# Mutating an antibody Fv against a Xanthomonadales DsrE family protein

Target, a DsrE family protein from a Xanthomonadales bacterium: MKALIFVTENHLSANVQWQYDRVMALLSYDYDVSLVFMNEGVSQLQSKMWNILGLMEVNQVYVFESGNELNTRLEYEVITISEIKELIAQVDIVI

Starting Fv, with heavy (HC) and light (LC) chains each numbered sequentially: VH: DVQLQESGPSLVKPSQTLSLTCSVTGDSFTSNFVSWIRKFPGNRLEYMGFVSYFGSTFYNPSLKSRISITRDTSKNQYYLDLNSVTTEDTATYYCANRGLSYWGQGTLVTVSA VL: DIVLTQSPATLSVTPGNSVSLSCRASQSIEIDLHWYQQKSHESPRLLIKYASILVSGIPSRFSGSGSGTDFTLSINSVETEDFGMYFCQQSYNKQRTFGGGTKLEIK

Modelled complex:
Amino acid sequence: MKALIFVTENHLSANVQWQYDRVMALLSYDYDVSLVFMNEGVSQLQSKMWNILGLMEVNQVYVFESGNELNTRLEYEVITISEIKELIAQVDIVI
Amino acid sequence: DVQLQESGPSLVKPSQTLSLTCSVTGDSFTSNFVSWIRKFPGNRLEYMGFVSYFGSTFYNPSLKSRISITRDTSKNQYYLDLNSVTTEDTATYYCANRGLSYWGQGTLVTVSA
Amino acid sequence: DIVLTQSPATLSVTPGNSVSLSCRASQSIEIDLHWYQQKSHESPRLLIKYASILVSGIPSRFSGSGSGTDFTLSINSVETEDFGMYFCQQSYNKQRTFGGGTKLEIK
Repeated sequence: MKALIFVTENHLSANVQWQYDRVMALLSYDYDVSLVFMNEGVSQLQSKMWNILGLMEVNQVYVFESGNELNTRLEYEVITISEIKELIAQVDIVI
Repeated sequence: DVQLQESGPSLVKPSQTLSLTCSVTGDSFTSNFVSWIRKFPGNRLEYMGFVSYFGSTFYNPSLKSRISITRDTSKNQYYLDLNSVTTEDTATYYCANRGLSYWGQGTLVTVSA
Repeated sequence: DIVLTQSPATLSVTPGNSVSLSCRASQSIEIDLHWYQQKSHESPRLLIKYASILVSGIPSRFSGSGSGTDFTLSINSVETEDFGMYFCQQSYNKQRTFGGGTKLEIK
């Protein structure tokens, strides 16, 4: 099963822990997971909270239309809206 | 599971372009990112670069403008082109996934007049 | 640039004895250090990822430790199939640098 997760909220948001736990649960069920960071969600990458993804070999990390290099240890690829649509077409679920 | 296999010529003349293909099989996001690595005589490994799913690349600065790594998504194939080769480019060439946990069998390329 | 220095260059051991192989990074790479084995005429095989995580299917006599700049691969009770080259490799940055290797050979 392939899942695409959109991460849009600031790392200080009340919903962040719930989304994190949900992603970890999907990974525990052997889902192929891709994450797209956008809007205020980019702060979650810089907060280091997702660094565990590297240990889990979750390598499909994307950032929507960021012009600036981000301070993060995770490798990411900057993508456009057309590339997001392409990802959506490849996955079984979008969250 | 991901499987990778290198193919291409085993002999290339100096000043020509070395062109190799990596054929990838597997139904996983891990098949969407390919690295190229080479092993010189004397057992030295060099990471050459990668291409990502949407075509982002990284090239080892030591190879600069000589290297090009591209992909054909319809064939699930990845390509290495190394221009203007010399005898110092004689090596075994490998393709691998992003985490370098799955490797092809390697192909020896000799650069000789 | 991150440089990985492996020592010793060659390590001779009698089967049944234990050994440790060293990899030193020129700057901190945290735990982003991986170990590979390469036997003659084979592709590299990942043994240890992220300094200490044993890869599935690798014998438990292999273990890894370290963080920052100093890393160790340990082989408890070396077996004859363990002889060959060992490489460390960093994933801290995109250069994904390899160490120069340690040759493990029969004494």

All structures and effects on binding were computed from a model's assessment of the interface, and none was measured.

## Trial 1: HC p.Arg98Lys

HC Arg98, in CDR-H3, lay against target Asn59 and Glu75, hydrogen bonding to the backbone of the first and forming a salt bridge with the second. With lysine there, the variant was predicted to bind about as strongly as the starting design, which remained the template, the best design so far.

Lysine kept the packing and salt bridge but lost the hydrogen bond, suggesting that this bond contributed little.

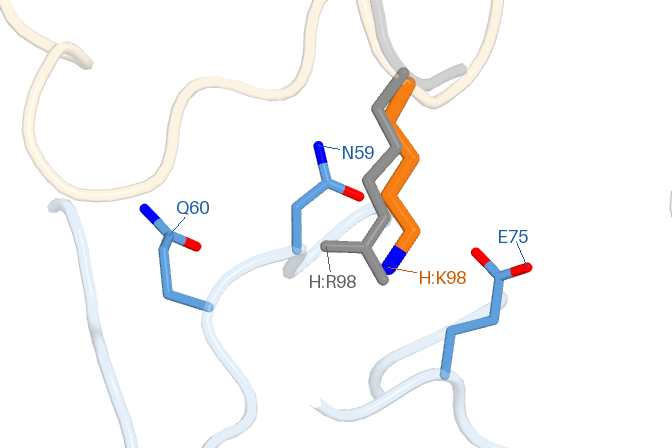
HC p.Arg98Lys, with the old side chain gray, the new one orange, and target Asn59, Gln60 and Glu75 blue. Here and below, any dashes link polar atoms that lie close in one sampled model; some don't hold up in repeat predictions, and the text doesn't count them.

## Trial 2: HC p.Ser28Gly, p.Gly55Ala and p.Arg98Asn

HC Ser28 only grazed target Asp32, as HC Gly55 did target Glu77, while HC Arg98 paired with target Glu75. For the triple variant, expected binding was weaker than the template's.

No reliable pose emerged. Removing the positive charge opposite Glu75 may have hurt, but the three effects could not be separated.

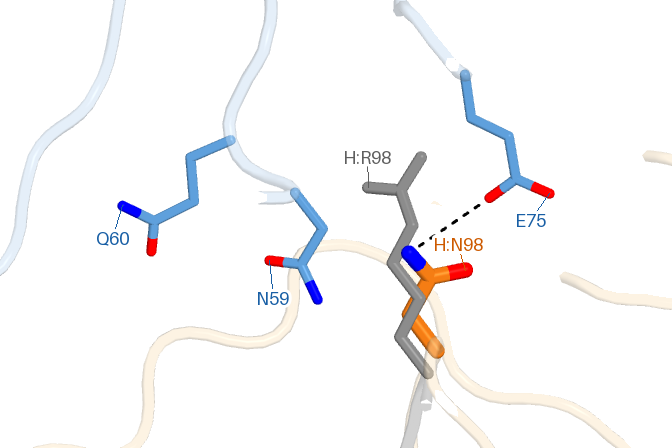
HC p.Arg98Asn beside target Asn59, Gln60 and Glu75.

## Trial 3: LC p.Lys49Gln

The framework residue LC Lys49 formed a salt bridge with target Glu57. The prediction classed glutamine here as roughly affinity-neutral, and the template kept its lysine.

Gln49 rested against Glu57 and hydrogen bonded to it, so a neutral polar contact apparently stood in for the charged one.

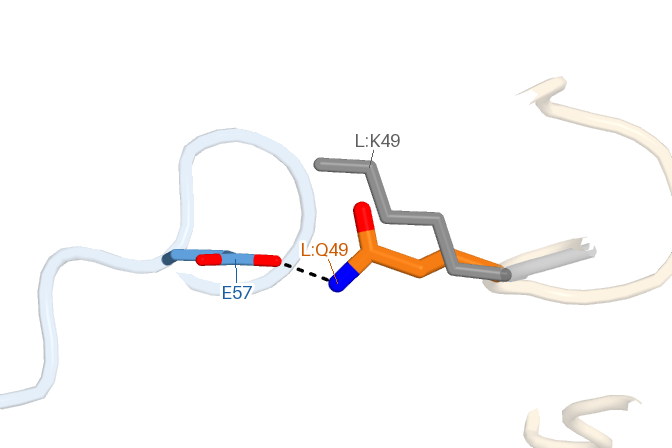
LC p.Lys49Gln beside target Glu57.

## Trial 4: HC p.Ser56Gly, LC p.Glu30Asp and LC p.Arg96Tyr

HC Ser56 hydrogen bonded to target Glu77, while LC Glu30 and LC Arg96 formed salt bridges with target Arg73 and Glu75, respectively. With all three replaced, binding was predicted to weaken, and the template stood.

The complex could not be modelled with confidence. Glycine has no hydroxyl, aspartate a shorter reach and tyrosine no positive charge, so any of these polar contacts could have suffered.

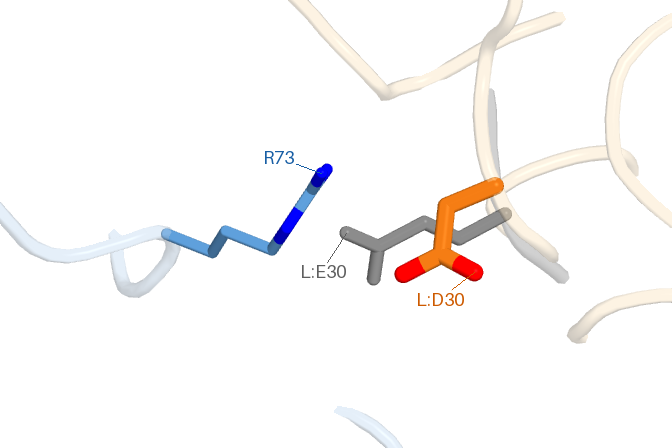
LC p.Glu30Asp beside target Arg73.

## Trial 5: HC p.Phe54Asn

HC Phe54, in CDR-H2, nestled among target Tyr62, Glu77, Ile79, Glu83 and Leu87, where strands meet a helix. Asparagine gave a large predicted loss of affinity and was discarded.

The variant had no dependable pose. Tyr62, Ile79 and Leu87 offer a hydrophobic surface that a phenyl ring covers well and a small polar amide probably could not.

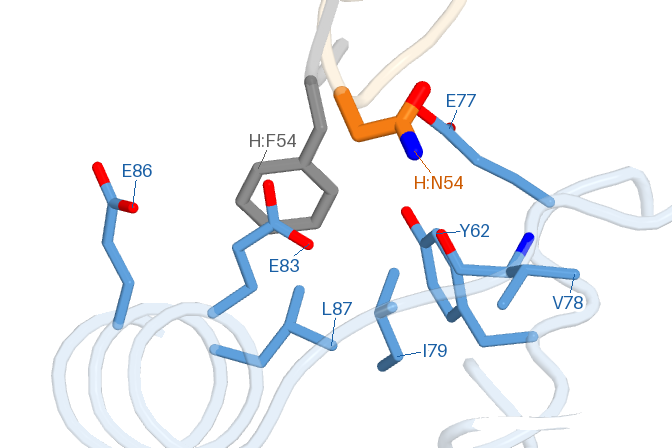
HC p.Phe54Asn laid onto the template's pose, among target Tyr62, Glu77, Ile79, Glu83 and Leu87.

## Trial 6: HC p.Ser52Thr, HC p.Ser56Arg and LC p.Arg96His

Both HC serines hydrogen bonded to target Glu77, and LC Arg96 paired with target Glu75. The modelled complex suggested that these mutations tightened binding, and the variant became the template.

HC Thr52 kept its hydrogen bond and added packing against Glu77. HC Arg56 formed salt bridges with target Glu77 and Glu83 and hydrogen bonded to the backbone of target Val78. LC His96 held Glu75 by a hydrogen bond instead of a salt bridge, while HC Phe29 and LC Tyr92 lost some packing. A long cation between two carboxylates is an attractive explanation, although no variant isolated it.

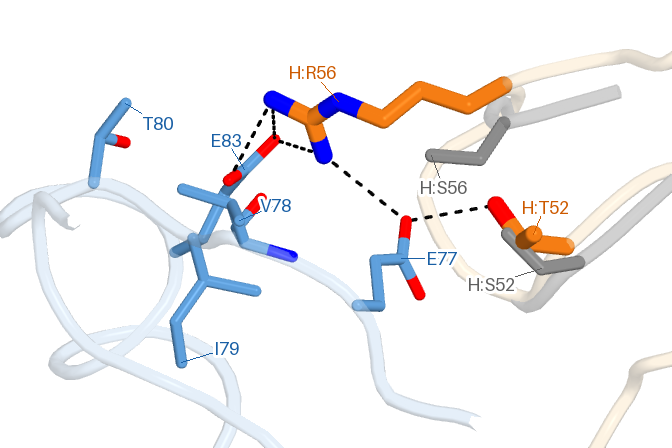
HC p.Ser56Arg and p.Ser52Thr beside target Glu77, Val78, Ile79, Thr80 and Glu83.

## Trial 7: HC p.Thr52Asn, HC p.Ser101Leu and LC p.Ile31Val

HC Thr52 hydrogen bonded to target Glu77, HC Ser101 brushed target Glu57, and LC Ile31 leaned on target Arg73. The variant was predicted to bind far less strongly than the template and was set aside.

Its placement was uncertain. Asparagine may have had unsuitable geometry for Glu77, leucine may have crowded Glu57, or valine may have fallen short of Arg73.

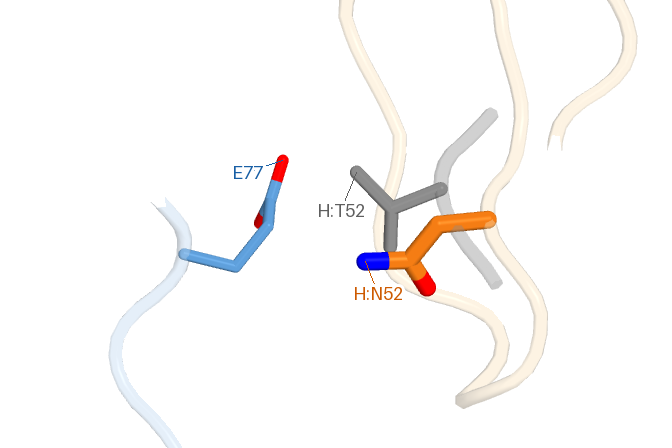
HC p.Thr52Asn beside target Glu77.

## Trial 8: HC p.Phe54Gln, LC p.Tyr50Thr and LC p.His96Tyr

HC Phe54 covered the hydrophobic patch, LC Tyr50 lay over target Gly54 and Leu55, and LC His96 hydrogen bonded to target Glu75. For this variant, expected binding was far weaker than the template's, so nothing carried forward.

There was no trustworthy pose to inspect. An amide replacing HC Phe54 recalled trial 5, though the LC mutations may also have contributed.

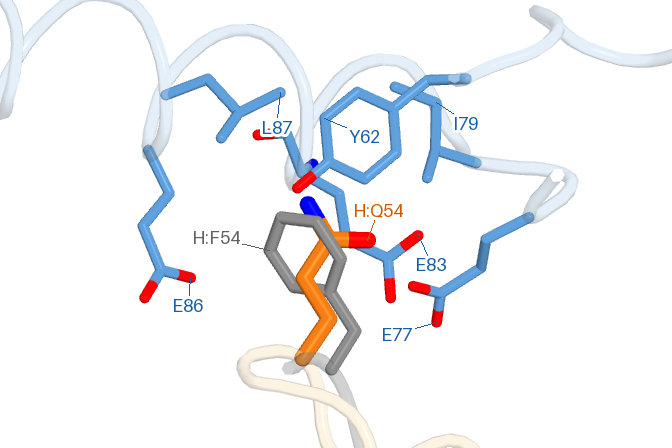
HC p.Phe54Gln laid onto the template's pose, among target Tyr62, Glu77, Ile79, Glu83, Glu86 and Leu87.

## Trial 9: LC p.Lys49Gln

In the template from trial 6, LC Lys49 still paired with target Glu57. This time the prediction classed glutamine as affinity-enhancing, and it joined the template.

Gln49 now packed against target Leu55. Elsewhere, HC Phe29 regained contact with target Asp32, and LC Tyr50 lost target Gly54. Since the same mutation was neutral in trial 3, its value seemed to depend on the surrounding sequence, perhaps through a small shift in how the Fv sat.

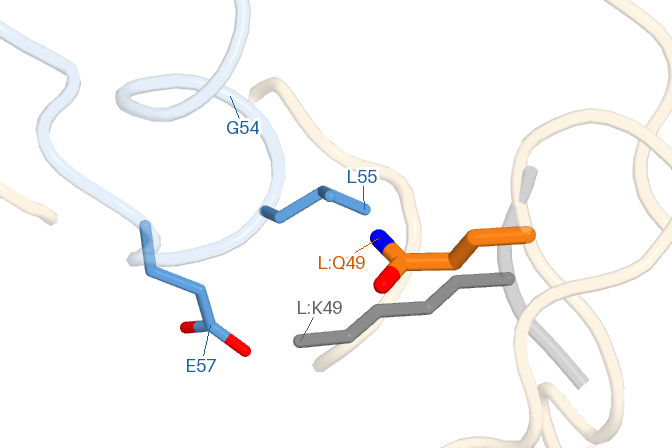
LC p.Lys49Gln beside target Gly54, Leu55 and Glu57.

## Trial 10: HC p.Phe54Tyr

HC Phe54 filled its patch, reaching target Glu86 and making a backbone hydrogen bond with target Glu77. With tyrosine substituted, binding was predicted to weaken sharply, and phenylalanine stayed.

No convincing pose was found. Tyrosine adds only a hydroxyl, so the site probably lacked either room or a partner for that polar group. Aromatic character alone appeared insufficient.

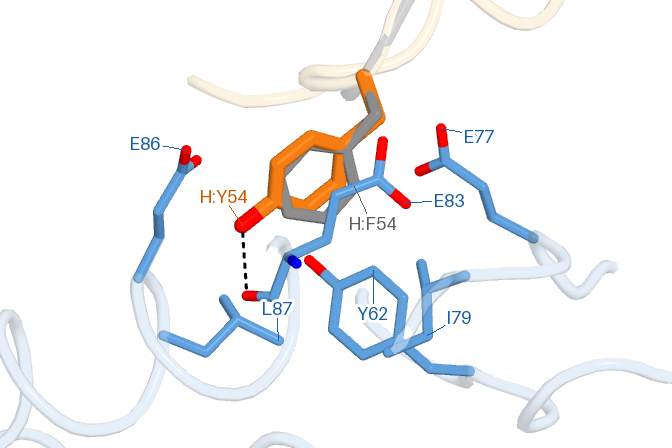
HC p.Phe54Tyr among target Tyr62, Glu77, Ile79, Glu83, Glu86 and Leu87.

## Trial 11: HC p.Tyr102Asp, LC p.Ile31Thr and LC p.Ile53Gln

HC Tyr102 rested on target Glu57, LC Ile31 on target Arg73, and LC Ile53 on target Leu55. The combination gave a predicted loss of affinity and was dropped.

LC Gln53 still reached Leu55, but neither HC Asp102 nor LC Thr31 held a steady contact. Lost packing was a plausible cause, possibly compounded by placing a carboxylate near Glu57.

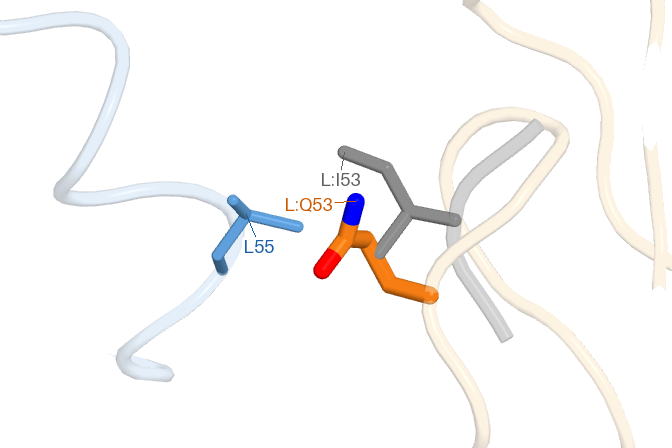
LC p.Ile53Gln beside target Leu55.

## Trial 12: HC p.Phe33Leu

HC Phe33, in CDR-H1, made only glancing contact with target Glu75. The modelled complex suggested that leucine loosened binding, leaving the template unchanged.

Leucine touched Glu75 just as lightly, while HC Phe29 lost its packing against target Gln60. The ring may have helped shape the loop, since its direct contacts did not explain the result.

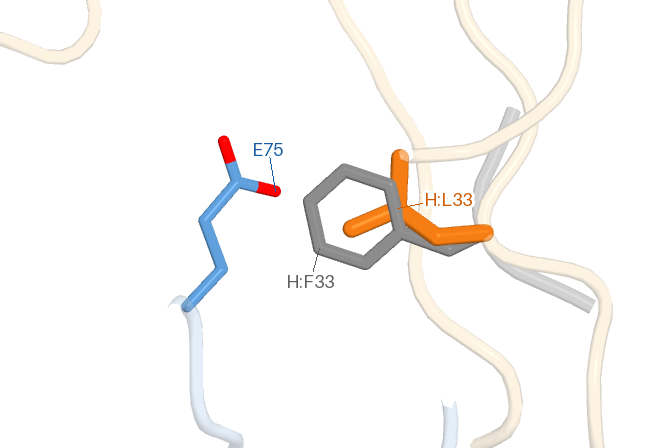
HC p.Phe33Leu beside target Glu75.

## Trial 13: HC p.Val34Thr

HC Val34, also in CDR-H1, had no consistent contact with the target. The threonine variant was predicted to bind far more strongly than the template and replaced it.

Thr34 made no steady contact either, but its neighbours did: HC Asn32 now packed against target Asn59, and HC Phe33 against target Glu75 and Tyr76. A like-charge approach between HC Asp27 and target Asp32 disappeared, as did packing of HC Phe29 on target Gln60 and HC Arg98 on Glu75. Exchanging a methyl for a hydroxyl probably acted indirectly, by resettling the loop.

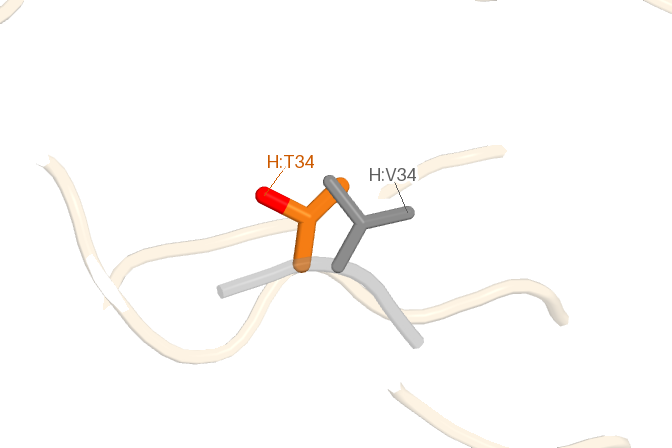
HC p.Val34Thr, with no target residue near enough to be drawn.

## Trial 14: LC p.Ile31Trp

LC Ile31, in CDR-L1, lay against target Arg73. For tryptophan, expected binding was weaker than the template's, so isoleucine remained.

Despite its size, Trp31 scarcely reached Arg73, and LC Tyr50 lost its own packing on that arginine. The indole may have been too bulky to fit alongside them.

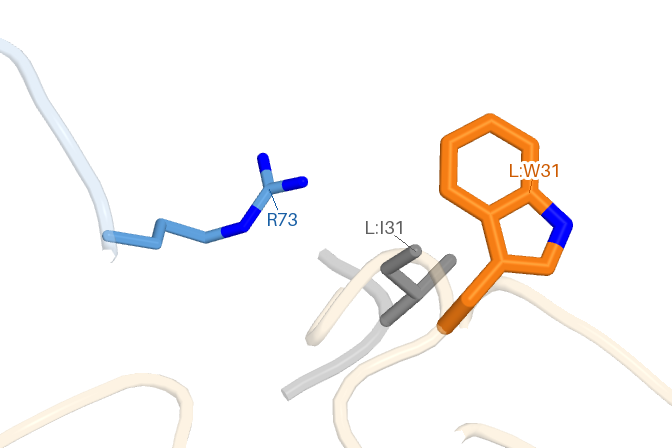
LC p.Ile31Trp beside target Arg73.

## Trial 15: HC p.Tyr53Phe

HC Tyr53, in CDR-H2, hydrogen bonded to target Gln90. With its hydroxyl removed, binding was predicted to persist essentially unchanged, and the template kept tyrosine.

Phe53 packed against Gln90 instead, suggesting that the hydrogen bond was dispensable or that packing made up for it.

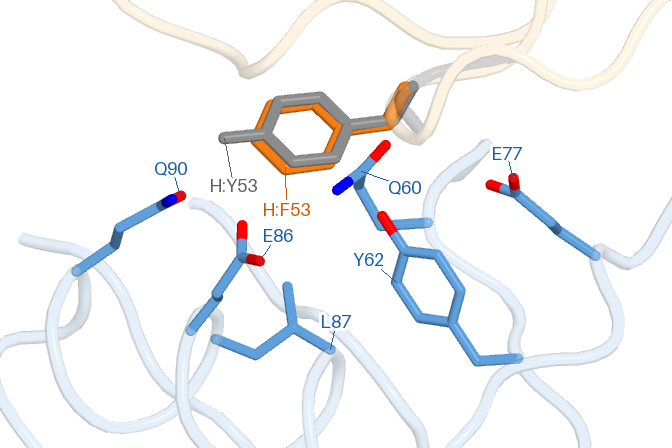
HC p.Tyr53Phe near target Gln60, Tyr62, Glu77, Glu86, Leu87 and Gln90.

## Trial 16: HC p.Phe33Val, p.Phe54Ala and p.Arg98Gly

HC Phe33 lay on target Glu75 and Tyr76, HC Phe54 occupied the hydrophobic patch, and HC Arg98 now rested against target Glu57. Shrinking all three gave a large predicted loss of affinity, and the template stood.

The binding mode was unresolved. Much packing surface had been removed, and earlier trials made Phe54 a likely contributor, though not necessarily the only one.

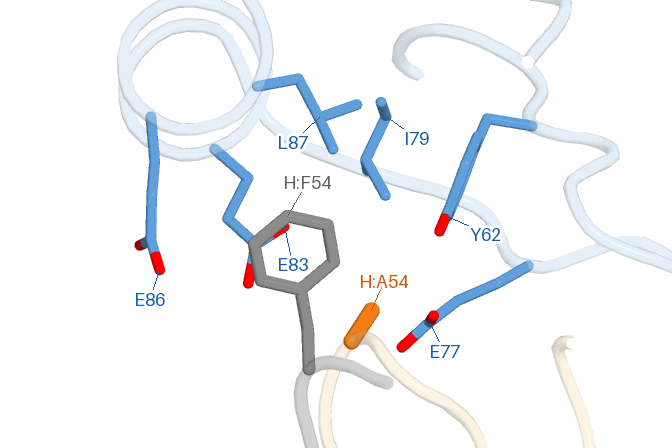
HC p.Phe54Ala laid onto the template's pose, among target Tyr62, Glu77, Ile79, Glu83, Glu86 and Leu87.

## The resulting design

The best design came from trial 13 and carried HC p.Val34Thr, p.Ser52Thr and p.Ser56Arg with LC p.Lys49Gln and p.Arg96His. Its interface was modelled confidently, and its predicted binding was far stronger than the starting design's.

Its sequence: VH: DVQLQESGPSLVKPSQTLSLTCSVTGDSFTSNFTSWIRKFPGNRLEYMGFVTYFGRTFYNPSLKSRISITRDTSKNQYYLDLNSVTTEDTATYYCANRGLSYWGQGTLVTVSA VL: DIVLTQSPATLSVTPGNSVSLSCRASQSIEIDLHWYQQKSHESPRLLIQYASILVSGIPSRFSGSGSGTDFTLSINSVETEDFGMYFCQQSYNKQHTFGGGTKLEIK

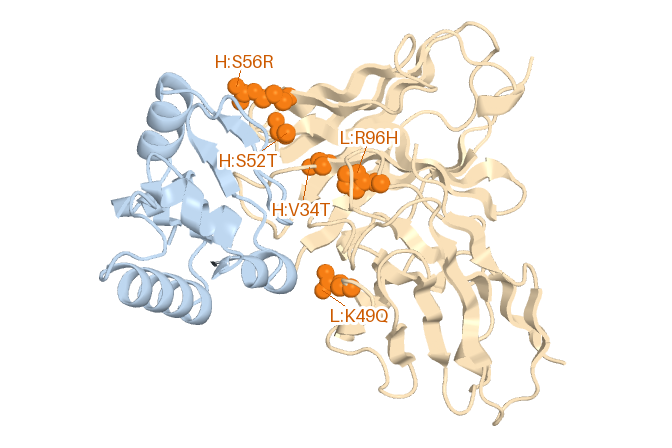
The final complex, with the target pale blue, the binder pale orange and the mutated side chains as orange spheres.

## What this target wants from a binder

The predictions favored phenylalanine at HC 54, against target Tyr62, Ile79 and Leu87. For the acidic surface nearby, they favored hydrogen bond donors and positive charge: HC Thr52 on target Glu77, HC Arg56 between target Glu77 and Glu83, and LC His96 on target Glu75, a set introduced together. They also favored threonine at HC 34 behind phenylalanine at HC 33, apparently presenting CDR-H1 to target Asn59, Glu75 and Tyr76.

In the preferred model, target Arg73 met acidic LC Glu30 and Asp32, with packing from LC Ile31 and Tyr50. Target Leu55 was covered by LC Tyr50, Ile53 and Gln49, the last helping only in the later background, and target Glu57 was held by HC Arg98 and Tyr102. HC 53 accepted either tyrosine or phenylalanine, and HC 98 accepted lysine in the starting design.

The predictions argued most clearly against polar groups at HC 54, even tyrosine's hydroxyl. They also disfavored leucine at HC 33, tryptophan at LC 31 and, less specifically, combinations that removed several packing or polar contacts at once.